# Reshaping a nanobody against a PaaI family thioesterase

The target is a PaaI family thioesterase from Sphingomonadaceae: MIRLPPYGEALGIEPIRDEHSRLVLKLPFGNHVSGRPGFLHGGAIAGLLEIAGIMSLYDQLGEDDRPQVKPITVTTDFMRNGFPKMTYAAGIITRSGRRMANVESFAWQDDESKPIAASRMNLLLVRK

The starting nanobody, numbered sequentially along its chain, is: QVQLQESGGGLVQPGGSLRLSCAASGSDISRFPMGWYRQDPGKGRELVALIKRLNSTEYAGSVKGRFTISRDNAKNTVYLEMSSLKPEDTAVYYCNATRYFRPADVLEFWGQGTQVTVSS

Backbone model:
Amino acid sequence: MIRLPPYGEALGIEPIRDEHSRLVLKLPFGNHVSGRPGFLHGGAIAGLLEIAGIMSLYDQLGEDDRPQVKPITVTTDFMRNGFPKMTYAAGIITRSGRRMANVESFAWQDDESKPIAASRMNLLLVRK
Amino acid sequence: QVQLQESGGGLVQPGGSLRLSCAASGSDISRFPMGWYRQDPGKGRELVALIKRLNSTEYAGSVKGRFTISRDNAKNTVYLEMSSLKPEDTAVYYCNATRYFRPADVLEFWGQGTQVTVSS
Repeated sequence: MIRLPPYGEALGIEPIRDEHSRLVLKLPFGNHVSGRPGFLHGGAIAGLLEIAGIMSLYDQLGEDDRPQVKPITVTTDFMRNGFPKMTYAAGIITRSGRRMANVESFAWQDDESKPIAASRMNLLLVRK
Repeated sequence: QVQLQESGGGLVQPGGSLRLSCAASGSDISRFPMGWYRQDPGKGRELVALIKRLNSTEYAGSVKGRFTISRDNAKNTVYLEMSSLKPEDTAVYYCNATRYFRPADVLEFWGQGTQVTVSS
């Protein structure tokens, strides 16, 4: 069972499944994620993207394989403004080894083919 | 370009067991989440079991504890072990491979289906 981190709860993130059982995170708009008037806060977008990437990795791992995930690098590109509406994000695992994972995440509002932002992550996987 | 071929369906009595197989060609199944879906006439396909790229599994509530999904990457084959079969498990079972590679860019492949009939 994959649970939101406390920061994801604070952002109001809701995990859902799409028609292909892919994990998708929804971020409802509200004052707590507002940036400049009429815009979604870039920090909220970045937080959504990081959580989406990490949760997507956990969603692919078996229930008996729950490493501690430590971000080493997170790079976020802001491509389009976010507006005061629902935002979605999903992760794509590009590589996963025993000790490291490379994950991308994408956020969109109206059109998934035109993301508002994207992140690339190198994640350390600590297994006991 | 990925081709999926199911086998192992048939007629079985309630309480019986079947093993479905899905042989893949054209790509390694290790690159895809692999799943079994089933469909009653006139309804949409419902997820039965899913095994993800890193071995997470998911089951419909109605089959938990009775069905087990597995894969053998060396044989490029996915299995569904079905036990304690019930008449309501009667359906056409489809093998599926679905993966997102980019935003909004999904590759989706389906087999032709194999009939499972549970009847006395």

All structures and binding outcomes here come from computation, not measurement.

## The CDR2 and CDR3 loops

The first variant puts glutamine in place of Asn55, tryptophan in place of Tyr100 and asparagine in place of Ala104. The original residues hydrogen-bond to target Gln60, Asp18 and Glu112, respectively. Given these substitutions, binding is expected to fall far short of the starting design, which remains the baseline. No reliable complex emerges to explain why.

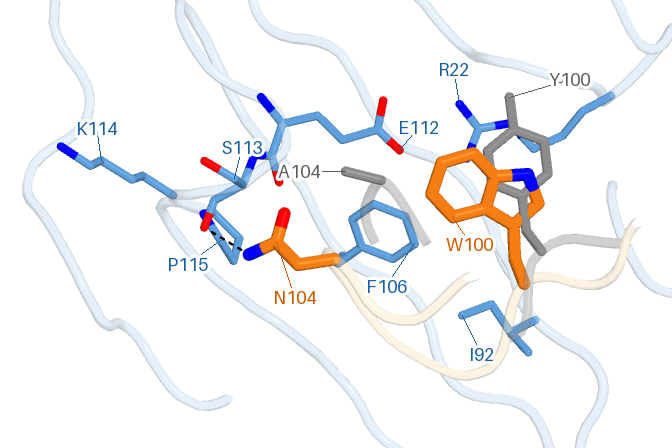
Tryptophan in place of Tyr100 and asparagine in place of Ala104 near target Arg22 and Glu112, with old side chains gray, new ones orange and target residues blue. In every panel, a dashed line is a polar contact in that particular model; only those that persist from model to model count as bonds in the text.

Next come asparagine in place of Lys52, which forms a salt bridge with target Asp59, and valine in place of Phe101, which grazes target Ile92. Bearing both, the binder is predicted to bind far less strongly. Its placement is uncertain, but neutral asparagine cannot supply that salt bridge.

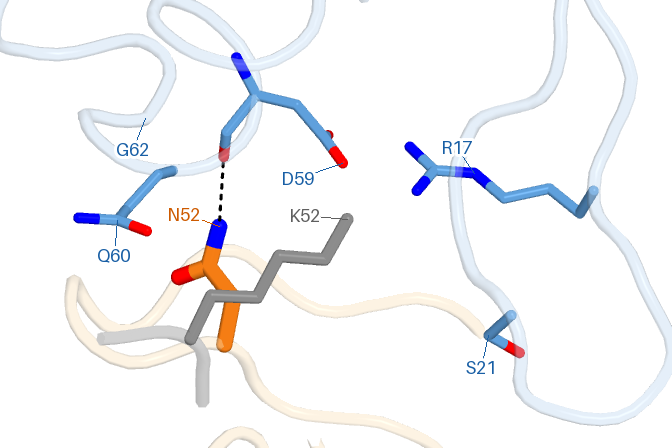
Asparagine in place of Lys52, near target Asp59.

Alanine in place of Ser56 accompanies arginine in place of Pro103 and aspartate in place of Glu108. Ser56 hydrogen-bonds to target Asp59 and Gln60, Pro103 rests against target Phe106, Glu112 and Pro115, and Glu108 brushes target His20. When these are modeled, the complex is greatly destabilized, leaving no trustworthy contacts to interpret.

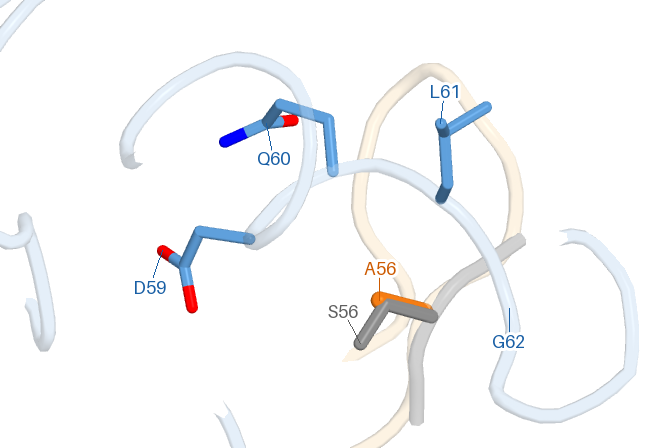
Alanine in place of Ser56, near target Asp59 and Gln60.

Another variant has glycine in place of Ser56, glutamine in place of Glu58 and glycine in place of Ala104. The outgoing residues' target partners include Asp59, Ser21 and Glu112, respectively. It is expected to surpass the baseline in binding, and all three substitutions carry forward. Both glycines keep their backbone hydrogen bonds, Gln58 makes only light contact, and binder Lys52 gains a bond to the target's Asp59 backbone. Positions 56 and 104 may need little besides their main chain.

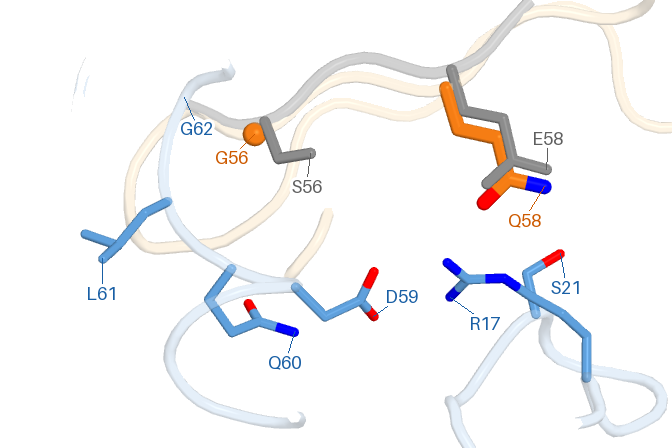
Glycine in place of Ser56 and glutamine in place of Glu58, near target Ser21 and Gln60.

## Around target His20 and Gln60

Glutamine in place of Pro33, which has no lasting target contact, joins aspartate in place of Glu108, at the fringe of target His20. With this pair, predicted binding is far stronger, making this the baseline. Gln33 hydrogen-bonds to the His20 backbone, while Asp108 stays peripheral. Binder Lys52 and Gln58 gain bonds to target Ser21, although Lys52 loses its bond to the Asp59 backbone and Leu54 loses its backbone bonds. Glutamine offers a donor that proline lacks, a plausible explanation, though it is never tested alone.

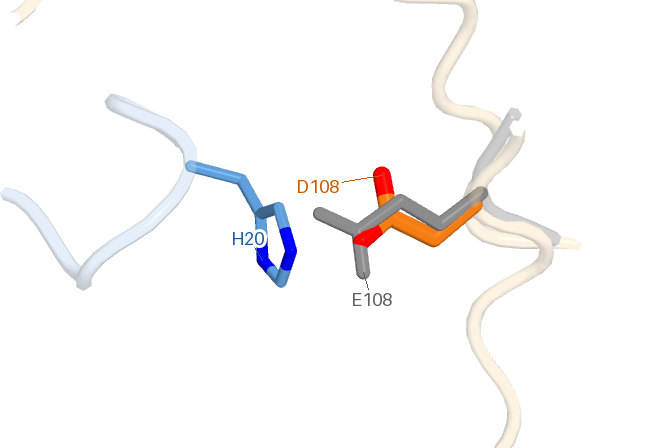
Aspartate in place of Glu108, near target His20.

Now isoleucine stands in place of Gly56, serine in place of Thr98 and arginine in place of Gly104. The glycines bond to target Gln60 and Glu112, and Thr98 lies against target His20. The modeled complex is greatly destabilized and has no dependable geometry. Crowding at the former glycines is one possibility.

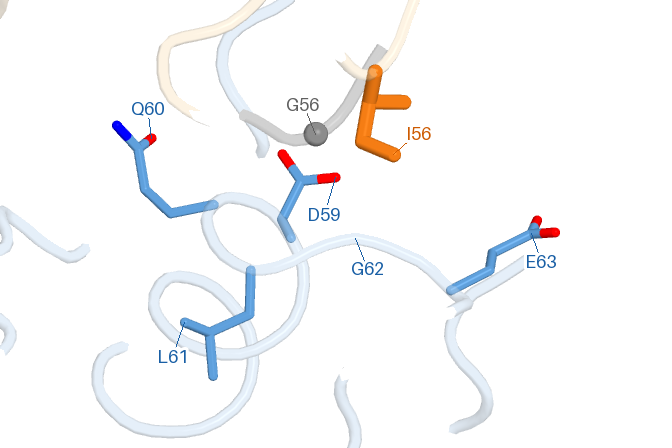
Isoleucine in place of Gly56, near target Asp59 and Gln60.

Glycine in place of Asn55, whose backbone bonds to target Gln60, comes with proline in place of Phe101, which skims target Ile92. This variant is expected to roughly equal the baseline in binding and is not kept. Gly55 preserves the bond and Pro101 loses contact, suggesting that neither original side chain is essential.

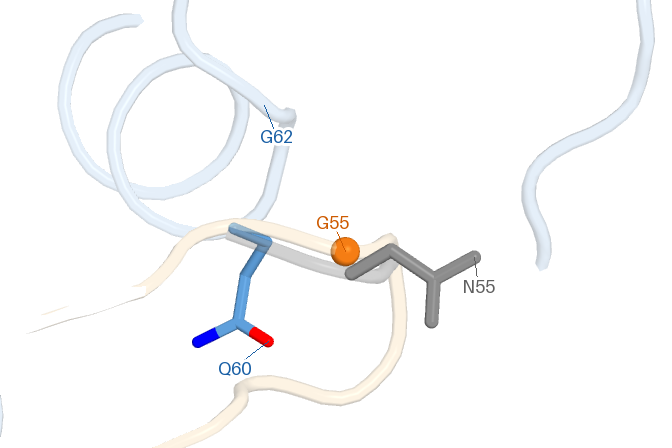
Glycine in place of Asn55, near target Gln60 and Gly62.

The next set is alanine in place of Asn55, glycine in place of Tyr100 and asparagine in place of Asp108. Tyr100 bonds to target Asp18 and leans on His20 and Arg22; the other two meet target Gln60 and His20. So changed, the binder is predicted to bind much less strongly. Ala55 keeps its backbone bond, but positions 100 and 108 disengage and Gly104 releases target Glu112. Losing tyrosine's ring and hydroxyl probably matters, even though binder Phe101 moves onto His20 and Arg22.

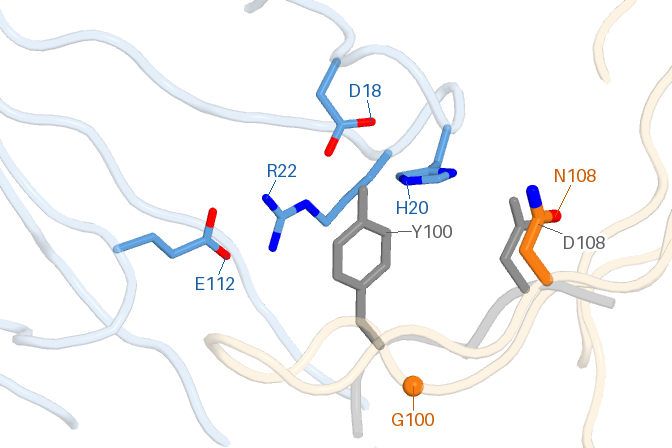
Glycine in place of Tyr100 and asparagine in place of Asp108, near target Asp18, His20 and Arg22.

Isoleucine in place of Arg31 joins glycine in place of Leu54 and valine in place of Thr98. Arg31 has no regular partner, Leu54 nestles against target Gln60, Leu61 and Ser96, and Thr98 meets target His20. In the model, the complex is destabilized. Ile31 remains free and Val98 still meets His20, while Gly54 trades packing for a backbone bond to Gln60. The missing leucine surface is the likeliest cause.

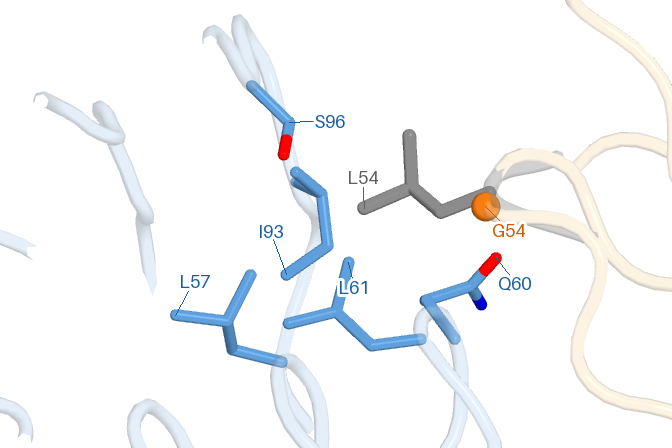
Glycine in place of Leu54, near target Gln60, Leu61 and Ser96.

## Between target Ser21 and Asp59

Consider serine in place of Leu50, histidine in place of Lys52 and isoleucine in place of Gly104. Leu50 brushes target His20 and Ser21, Lys52 pairs with target Asp59, and Gly104 bonds to target Glu112. Binding is expected to fall far below the baseline. Ser50 loses contact, His52 lacks the salt bridge, and Ile104 exchanges its hydrogen bond for packing against target Phe106, Trp108 and Glu112. Added packing apparently cannot offset the polar losses.

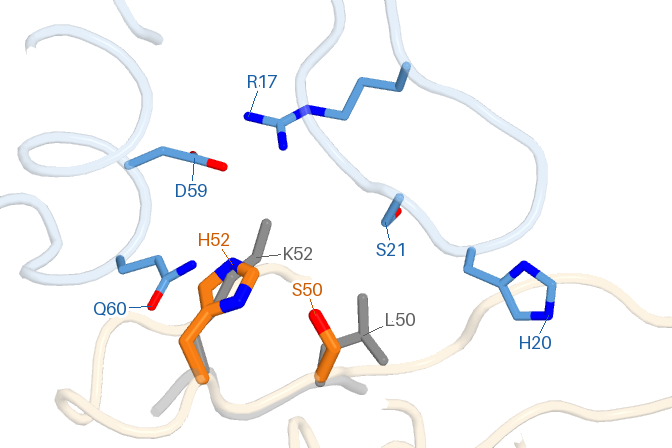
Histidine in place of Lys52 and serine in place of Leu50, near target Ser21 and Asp59.

Proline in place of Asp28, which lacks a steady contact, accompanies arginine in place of Lys52, the partner of target Asp59. Bearing these, the binder has about the same predicted affinity, and the baseline stands. Pro28 stays uninvolved, while Arg52 keeps the salt bridge and adds hydrogen bonds. Positive charge seems to matter more than those extra bonds.

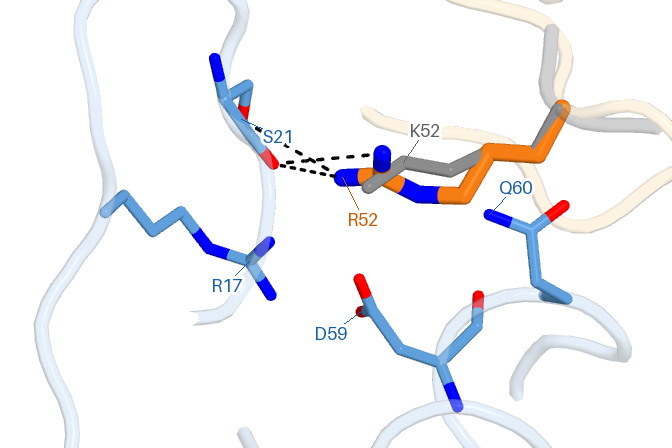
Arginine in place of Lys52, near target Ser21 and Asp59.

Phenylalanine in place of Leu50, tryptophan in place of Lys52 and leucine in place of Gly104 revisit the contacts with target His20, Asp59 and Glu112. When modeled, the complex is severely destabilized. No convincing arrangement appears, so lost charge and added bulk are only suspects.

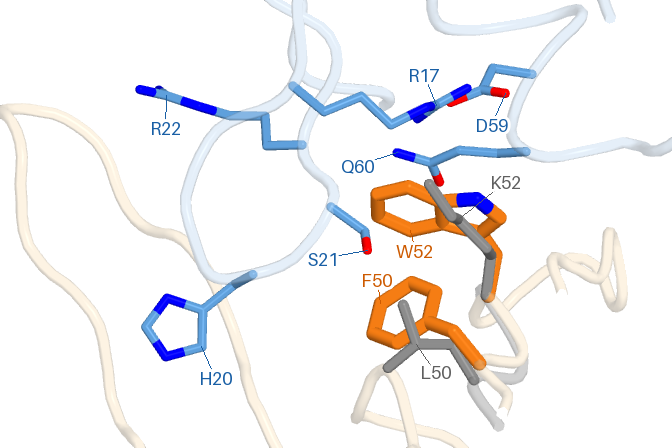
Tryptophan in place of Lys52 and phenylalanine in place of Leu50, near target His20 and Asp59.

## The target's Gln60 helix and neighboring strands

Arginine in place of Lys52 returns opposite target Asp59, with proline in place of Arg53, which hydrogen-bonds to target Gln60 and Ile93. The variant is expected to bind about as well as the baseline, which is retained. The salt bridge survives, Pro53 gives up both bonds but rests on Gln60, and binder Leu54 regains a backbone bond to target Gly62. These changes may balance.

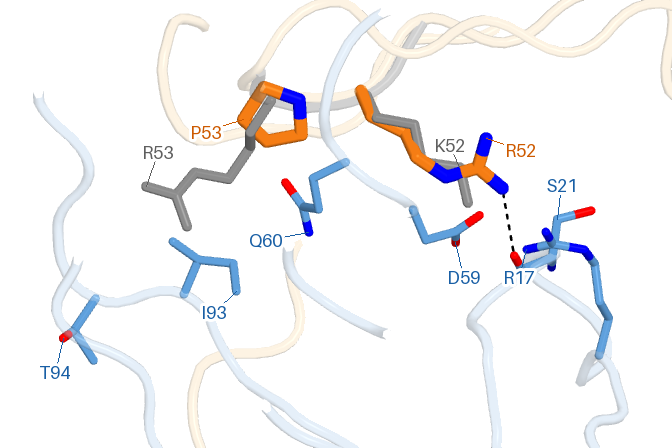
Arginine in place of Lys52 and proline in place of Arg53, near target Asp59, Gln60 and Ile93.

Leucine in place of Arg53, asparagine in place of Thr98 and leucine in place of Arg102 alter residues touching target Ile93, His20 and, faintly, Ile92. With these, the binder is predicted to bind far more weakly. Positions 98 and 102 keep their contacts, but the Ile93 bond disappears, as does binder Lys52's bond to target Ser21. Since Pro53 also forgoes Ile93, the contacts do not clearly explain this drop.

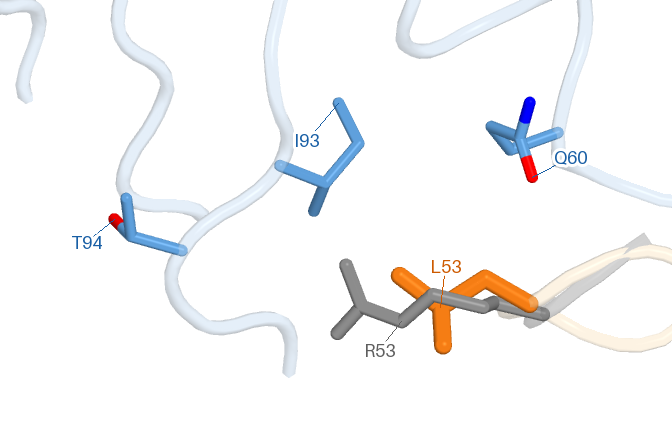
Leucine in place of Arg53, near target Gln60 and Ile93.

Aspartate in place of Asn55, a backbone partner of target Gln60, joins leucine in place of Phe101, beside target Ile92. The modeled complex is essentially unaffected, and the baseline stays. Both contacts persist, again suggesting little reliance on these side chains.

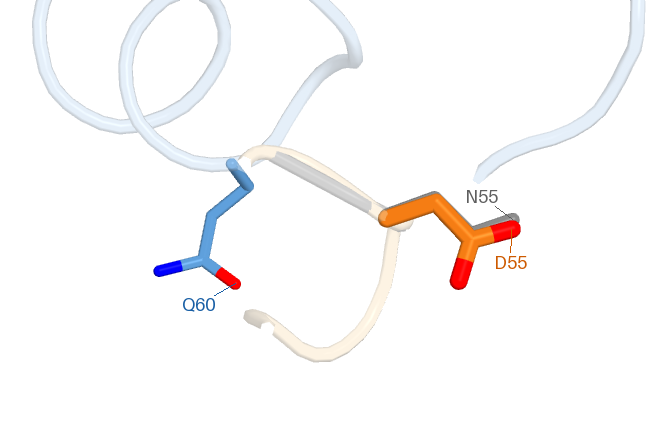
Aspartate in place of Asn55, near target Gln60.

Asparagine in place of Leu54, which contacts target Gln60, Leu61 and Ser96, comes with tyrosine in place of Val106, which sits against target His20. Given both, binding is expected to fall far short of the baseline. Asn54 retains only Gln60. Tyr106 bonds to target Asp18 and Arg22, while binder Tyr100 leaves Asp18 for other partners. Lost hydrophobic packing or competition between the tyrosines could be responsible.

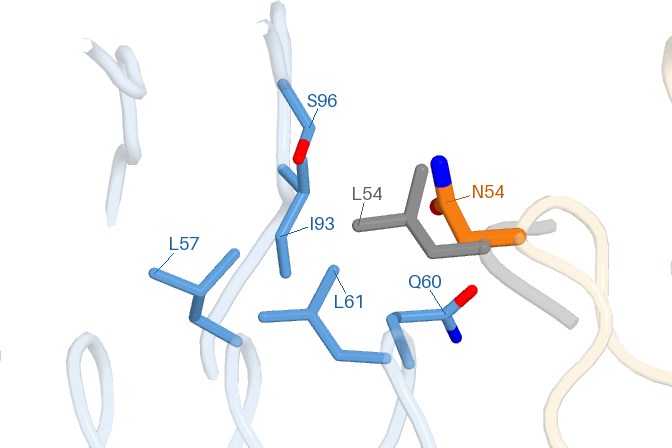
Asparagine in place of Leu54, near target Gln60, Leu61 and Ser96.

## The whole interface

The best design carries Gln33, Gly56, Gln58, Gly104 and Asp108, and is predicted to bind far better than the start, through a confidently modeled interface: QVQLQESGGGLVQPGGSLRLSCAASGSDISRFQMGWYRQDPGKGRELVALIKRLNGTQYAGSVKGRFTISRDNAKNTVYLEMSSLKPEDTAVYYCNATRYFRPGDVLDFWGQGTQVTVSS

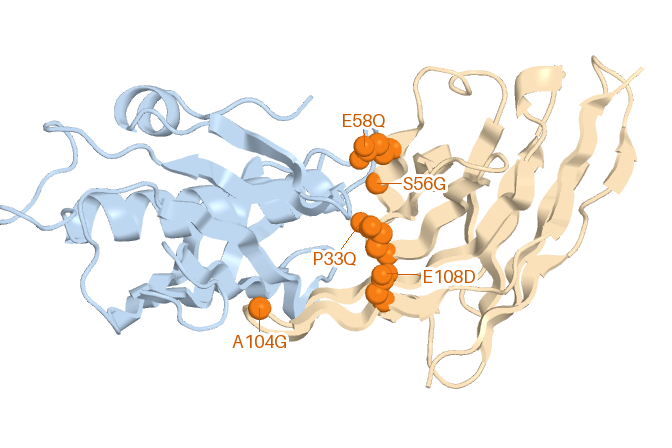
The final complex, with the target pale blue, the binder pale orange and side chains that differ from the start as orange spheres.

Along the target's Asp59 and Gln60, the predictions favor a binder with lysine or arginine at 52, hydrophobic leucine at 54, and backbone hydrogen bonds from 55 and 56. Around target Asp18 to Arg22, they favor hydrogen-bonding glutamines at 33 and 58, tyrosine at 100, and compact Thr98 and Val106 against His20. Binder Pro103 and Gly104 cover the patch around target Glu112, while positions 55 and 101 accept some variety.

The predictions discourage removing the charge at 52, stripping the packing surface from 54 or 100, and adding bulk at 56, 104 or 106. Because every variant combines substitutions, each of these single-position preferences remains an inference.